Changing a minibinder against Paenibacillus aspartate ammonia-lyase

The binder covers a patch of Paenibacillus aspartate ammonia-lyase made of short strands and the loops beside them, where nonpolar side chains sit among polar and charged ones. The 76-residue minibinder meets this surface mainly with its fourth strand and its helix.

Target sequence: MNQWQVSVAAEAIAAALFARAGYDVSVQYGANQPEYDLMVAKGDKMLKVSVKGSQDGGWGLTQSYMSDKNYYAAADAWCRKHKPRTIVCLVQFKDVPIEKMPRVYLAIPQDIADHLKKSANGRGETILYEYKEWTDRAFGAGTTDKIPDNWKFTENRIKEMYLKA

Starting binder: MSEPKLIHKIRKDDFIVHLLKDDEGYEFIVKRQPSGSDDINDGDFYRQLEIKNPEISLETAKSYAEQLLEFVLEEQ

Every structure and outcome here comes from computation, and none has been measured. Each variant is built on, and compared with, the baseline, meaning the best design so far. Changed residues are always the binder's, and the residues they touch are the target's.

1. In predicted binding, is Gln67→Met an improvement or a regression? In the helix, Gln67 lies against target Met46 and Arg85 and hydrogen-bonds to Arg85 and the backbone of Asp44 and Met46. It is a regression. Methionine rests against target Asp44, Lys45 and Met46 but makes none of those bonds, which probably explains the loss.

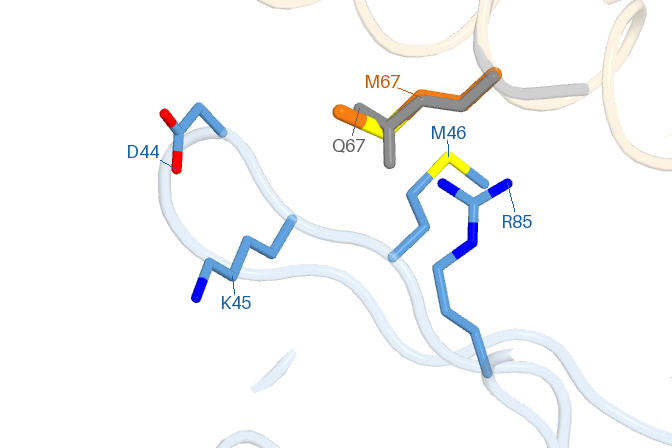
Gln67→Met near target Asp44, Met46 and Arg85, with the old side chain gray, the new one orange and target residues blue. The close-ups each come from a single predicted structure, whose polar contacts are dashed; the description keeps to bonds found in a majority of the models.

2. Would you keep or drop Glu50→Gln + Ile51→Asp + Asn53→Glu? On the strand, the Glu50 backbone bonds to target Ser26 and Ile51 touches Asp24, to which loop residue Asn53 hydrogen-bonds. Drop it; predicted binding suffers badly. No reliable arrangement of the complex emerges. Two new acids beside target Asp24 may be repelled by it.

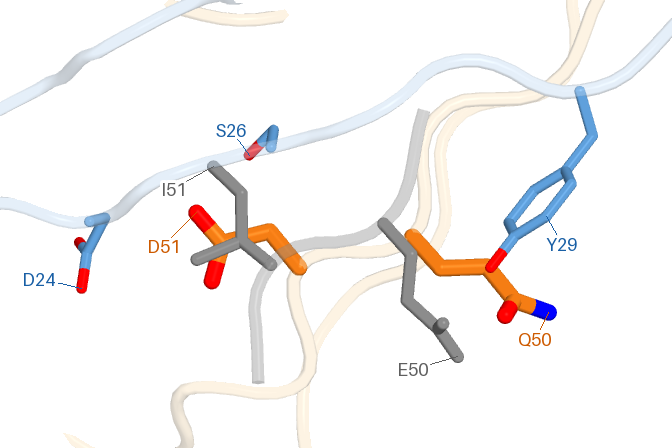
Ile51→Asp and Glu50→Gln with target Asp24, Ser26 and Tyr29.

3. Does Glu50→Gln + Asn53→Asp + Gln67→His raise predicted binding? The original residues hydrogen-bond to target Ser26, Asp24 and the Asp44/Met46/Arg85 group, respectively. It doesn't; it lowers it sharply, and the binder's placement becomes uncertain. An acid facing target Asp24 is again a suspect, although both failed variants also share Gln50.

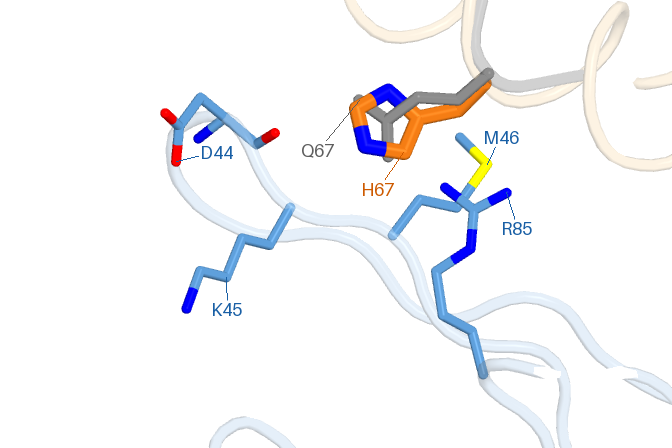
Gln67→His beside target Asp44, Met46 and Arg85.

4. Is predicted binding up, down or flat after Gln48→Arg + Ser63→Ala + Glu74→Lys? Strand residue Gln48 holds target Tyr29 through both backbone and side chain, while in the helix Ser63 grazes Asp44 and Glu74 forms a salt bridge with Lys48. Far down. Arg48 keeps only the backbone bond, Ala63 has no lasting contact, and Lys74 merely brushes target Lys83. Reversing a salt bridge's charge is a likely contributor.

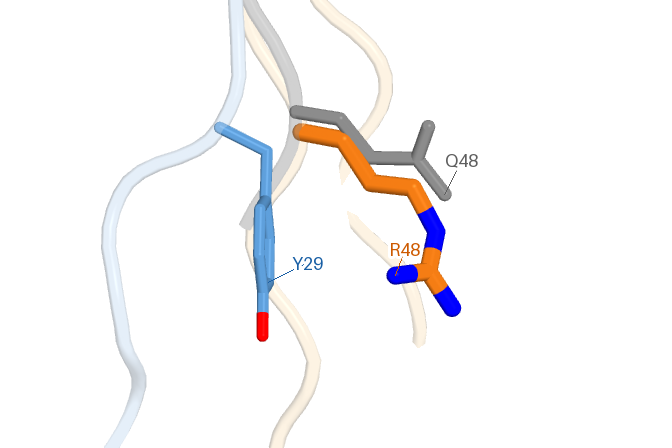
Gln48→Arg beside target Tyr29.

5. Is Asn53→His + Leu68→Lys + Glu74→Leu expected to make the binder hold the target better? Asn53 bonds to target Asp24, helix residue Leu68 lightly touches Met39, and Glu74 pairs with Lys48. No, much worse, with no dependable docking. Losing the salt bridge or putting a charge near nonpolar Met39 could each hurt, but the effects cannot be separated.

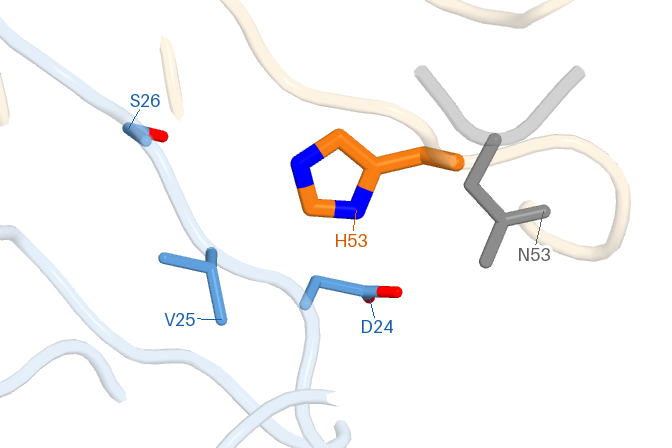
Asn53→His near target Asp24, Val25 and Ser26.

6. If Tyr46→Asp were the only difference from the baseline, would predicted binding stay the same? Tyr46, on the strand, leans on target Asn32. Yes, roughly, so the baseline stands. Asp46 hydrogen-bonds to Asn32 and pairs backbones with Ala31, while binder Arg47 and Gln48 lose some contacts with that target loop. Gains and losses seem to cancel.

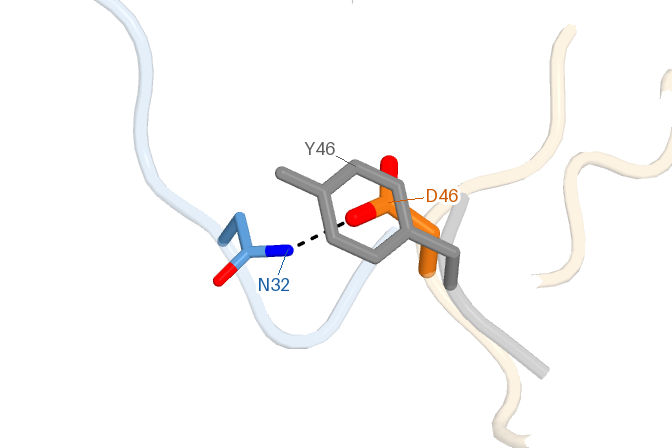
Tyr46→Asp beside target Asn32.

7. Is Arg47→Tyr + Gln48→Phe + Tyr64→Phe a predicted improvement or regression? Strand residue Arg47 touches target Gln28 and Pro34 and bonds to the Asn32 backbone, and Gln48 bonds to Tyr29. Helix residue Tyr64 covers target Ala41, Gly43, Asp44 and Met46, bonding to the Gly43 backbone. It is a large regression. The new rings preserve the packing, but each position loses a hydrogen bond, and together those losses may be too much.

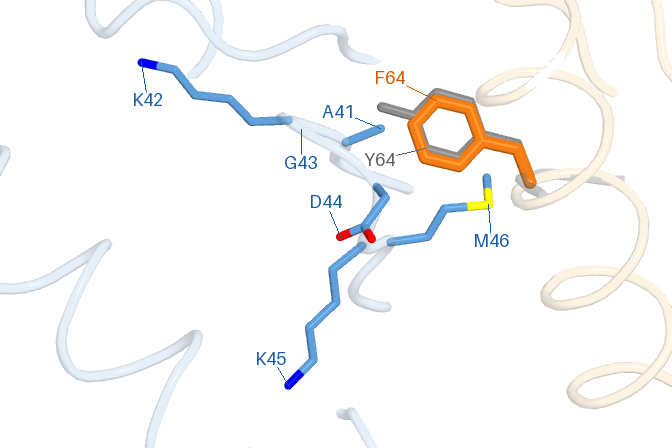
Tyr64→Phe against target Ala41, Gly43, Asp44 and Met46.

8. Should Arg47→Leu + Ile51→Phe + Lys52→Tyr be kept or dropped? Arg47 engages target Gln28, Asn32 and Pro34, Ile51 touches only Asp24, and loop residue Lys52 has no regular partner. Either way; predicted binding hardly shifts, and the baseline stays. Phe51 spreads across target Asp24, Val25, Ser26, Ala41 and Met46, whereas Leu47 only skims the target and Tyr52 remains free. A gain at 51 may offset a loss at 47.

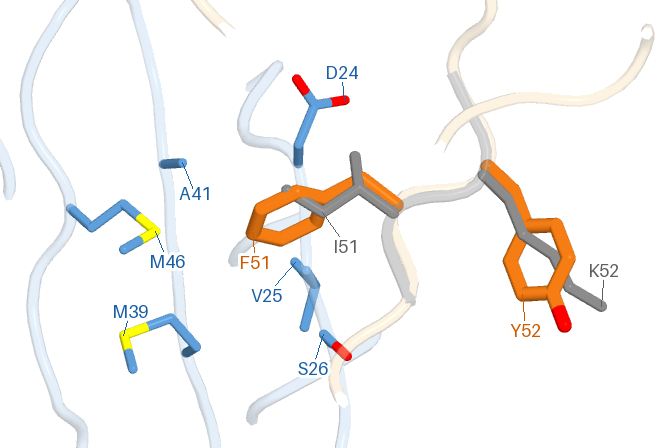
Ile51→Phe and Lys52→Tyr with target Asp24, Val25, Ser26, Ala41 and Met46.

9. Does predicted binding rise with Arg47→Leu + Glu50→Lys + Gln67→Met? These positions hydrogen-bond to target Asn32, Ser26 and the Asp44/Met46/Arg85 group. It doesn't; it falls steeply, leaving no trustworthy model of the complex. Met67 is already unfavorable alone, and removing polar side-chain bonds from the strand too may compound the damage.

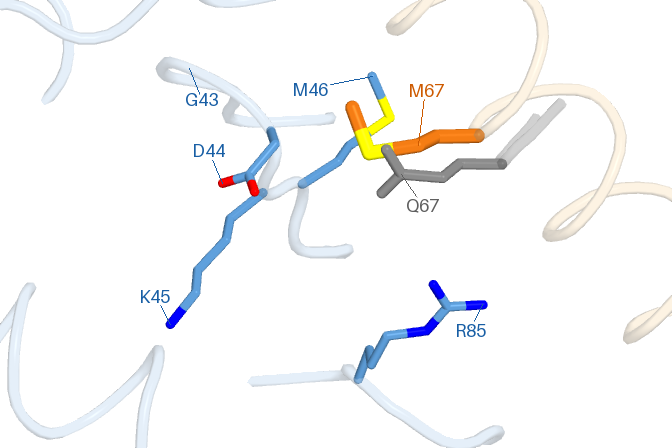
Gln67→Met near target Asp44, Met46 and Arg85.

10. Does predicted binding go up, go down or stay flat after Tyr64→Ala? The tyrosine lies across target Ala41, Gly43, Asp44 and Met46 and bonds to the Gly43 backbone. Down, by a lot. This one change leaves the binder without a well-defined position, suggesting that the ring is an anchor that a methyl group cannot replace.

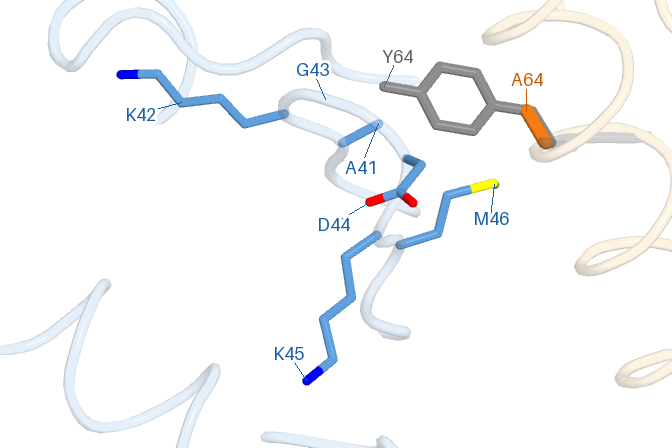
Tyr64→Ala facing target Ala41, Gly43, Asp44 and Met46.

11. Should Glu70→Asp + Phe71→Ile + Glu75→Ser give better modelled binding? Along the helix, Glu70 forms a salt bridge with target Arg85, Phe71 contacts Met39, Met46, Lys48 and Arg85, and Glu75 grazes Pro34, Tyr36 and Lys83. No, it is far worse, and no convincing complex forms. Isoleucine plausibly cannot fill the ring's space between the two methionines, though it is not tested alone.

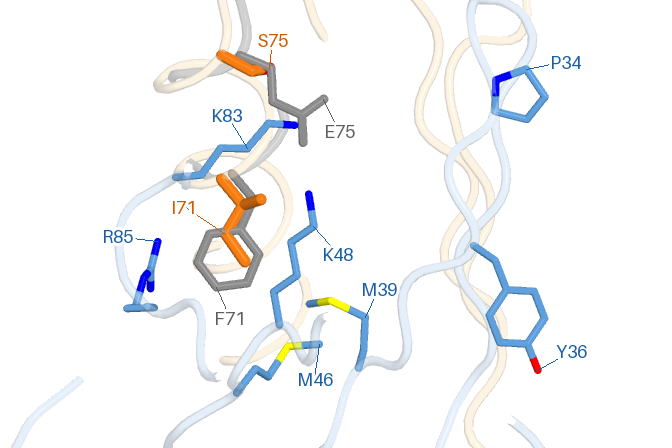
Phe71→Ile and Glu75→Ser with target Pro34, Tyr36, Met39, Met46, Lys48, Lys83 and Arg85.

12. With only Gln67→Trp + Leu68→Val + Glu70→Trp changed, would predicted binding remain the same? Gln67 bonds to target Asp44, Met46 and Arg85, Leu68 brushes Met39, and Glu70 pairs with Arg85. Yes, about the same, so nothing carries forward. Trp67 retains the bond to the Asp44 backbone, which methionine cannot make, and lies against Met46 and Arg85. Val68 stays peripheral and Trp70 finds no partner, so the Arg85 salt bridge looks dispensable here.

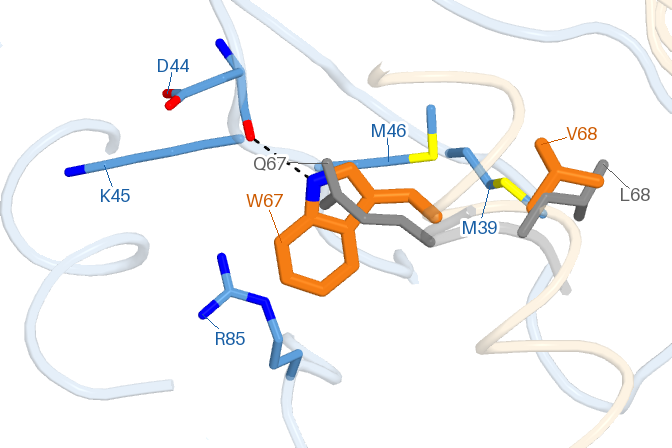
Gln67→Trp and Leu68→Val near target Met39, Asp44, Met46 and Arg85.

13. Is Arg47→Gln expected to be an improvement or a regression? The arginine rests against target Gln28 and Pro34 and bonds to the Asn32 backbone. It is an improvement and becomes the baseline. Gln47 hydrogen-bonds to target Asn32 and Tyr36, while binder Tyr46 gains a backbone bond with Ala31 and binder Phe45 reaches Tyr29. The shorter, neutral amide seems to let the strand settle against this loop.

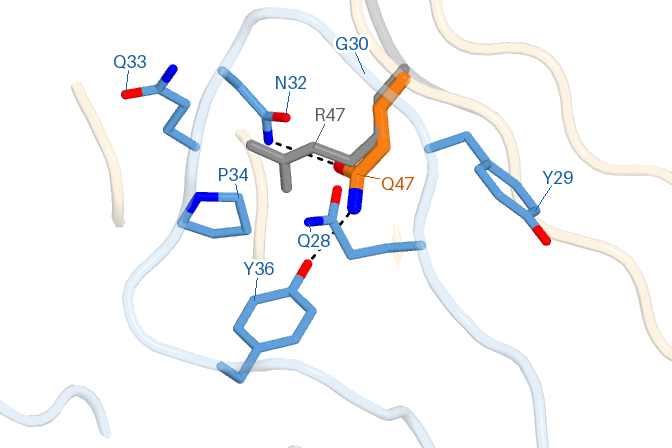
Arg47→Gln among target Gln28, Asn32, Pro34 and Tyr36.

14. Would you keep or drop Gln47→Leu? The glutamine now bonds to target Asn32 and Tyr36. Drop it; predicted binding suffers. Leucine touches only target Gln28. Since the two side chains are similar in size, the amide's hydrogen bonding is probably what matters.

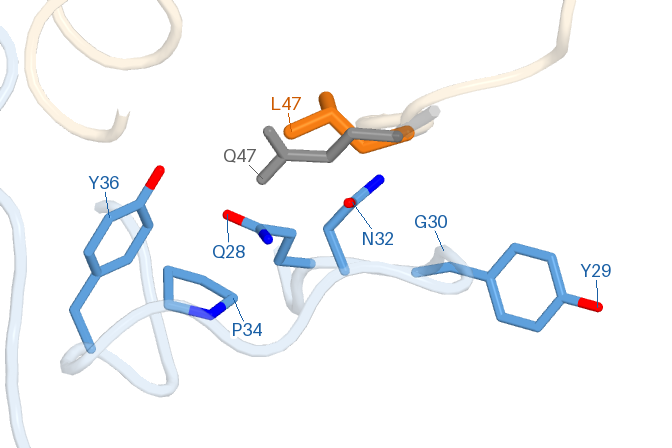
Gln47→Leu among target Gln28, Asn32 and Tyr36.

15. Does Tyr46→Phe + Leu49→Gln + Gln67→Trp raise predicted binding? Tyr46 meets target Ala31 and Asn32, strand residue Leu49 sits against Ser26, Gln28 and Met39, and Gln67 bonds to Asp44, Met46 and Arg85. It doesn't; it lowers it greatly. Phe46 stays by Asn32, Trp67 keeps the Asp44 bond, and Gln49 bonds to Ser26 and Gln28, but binder Gln47 lets go of Asn32. Earlier variants tolerate Asp46 and Trp67, so suspicion falls on burying a polar amide against Met39.

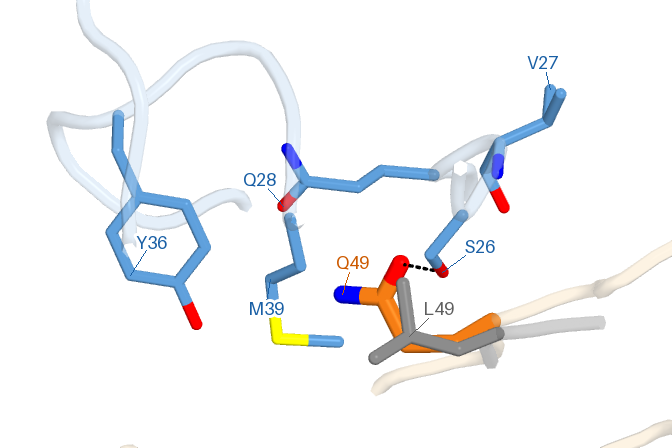
Leu49→Gln near target Ser26, Gln28 and Met39.

16. Up, down or flat: where does predicted binding go after Asp42→Gly + Ile51→Phe + Leu68→Phe? Loop residue Asp42 has no consistent contact, Ile51 touches target Asp24, and Leu68 grazes Tyr36 and Met39. Up, and all three changes enter the baseline. Phe51 again covers target Asp24, Val25, Ser26, Ala41 and Met46, while Gly42 stays clear and Phe68 makes only light contact. The broader packing at 51 is a plausible cause, but no variant isolates it.

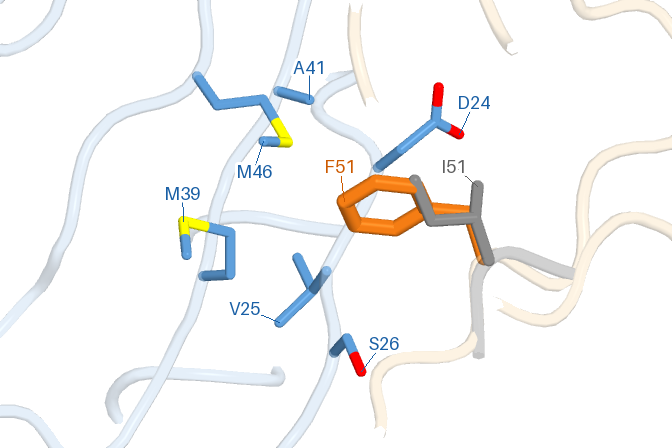
Ile51→Phe beside target Asp24, Val25, Ser26, Ala41 and Met46.

17. Is the target predicted to be bound better with Thr60→Ile + Ser63→Lys + Glu75→Asp? In the helix, Thr60 and Ser63 only brush target Gly43 and Asp44, respectively, and Glu75 rests on Pro34. Yes, and this becomes the baseline. Ile60 settles against Gly43 and Asp44, Lys63 forms a salt bridge with Asp44, and Asp75 makes only glancing contacts. Binder Gln47 also gains bonds to target Gln28 and Tyr36. A firmer grip on the Asp44 loop may help, though the three changes share the credit.

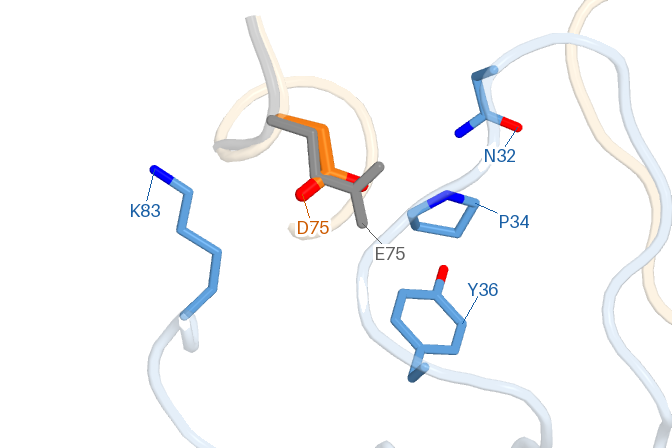
Glu75→Asp near target Asn32, Pro34, Tyr36 and Lys83.

18. If Gln48→Glu + Ile56→Lys + Tyr64→His were the only differences, would predicted binding hold steady? Gln48 pairs backbones with target Tyr29, loop residue Ile56 touches Asp24, and Tyr64 spans Ala41, Gly43, Asp44 and Met46. No, it would drop sharply, and the binder cannot be placed reliably. A smaller, more polar ring at 64 may weaken that anchor, though either new charge could contribute.

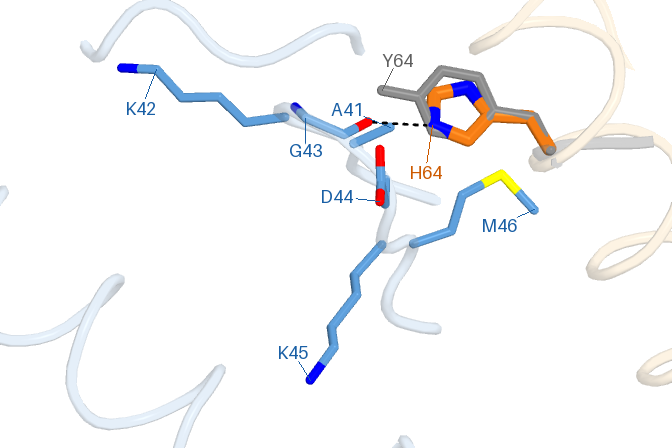
Tyr64→His facing target Ala41, Gly43, Asp44 and Met46.

The best design is variant 17, which carries Asp42→Gly + Arg47→Gln + Ile51→Phe + Thr60→Ile + Ser63→Lys + Leu68→Phe + Glu75→Asp. It is predicted to bind far better than the starting binder, with a confidently modelled interface.

Final binder: MSEPKLIHKIRKDDFIVHLLKDDEGYEFIVKRQPSGSDDINGGDFYQQLEFKNPEISLEIAKKYAEQFLEFVLEDQ

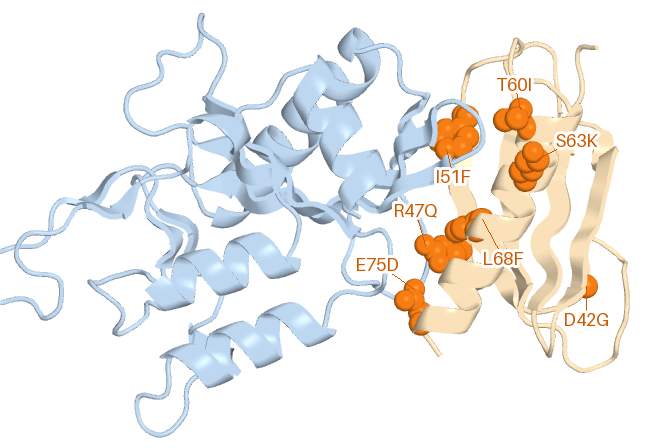
The final complex, with the target pale blue, the binder pale orange and the side chains that differ from the start as orange spheres.

The predictions favor a binder strand whose backbone bonds to target Ala31, Tyr29 and Ser26 from positions 46, 48 and 50, with a neutral amide at 47 reaching the polar loop. They also favor bulky side chains over target Ala41, Met39 and Met46: Tyr64 most clearly, with Leu49, Phe51 and Phe71 supported only by combined changes. Around this core, the preferred design has Ile60 against target Gly43, a hydrogen-bond donor at 67 for the Asp44 backbone, Asn53 bonding to Asp24, and opposite charges in Lys63 for target Asp44 and Glu74 for target Lys48.

The clearest things to avoid are alanine at 64, methionine at 67 and leucine in place of Gln47. On less direct evidence, the predictions also disfavor acids beside target Asp24, polar side chains against Met39, loss of the ring at 71 and loss of the acid at 74.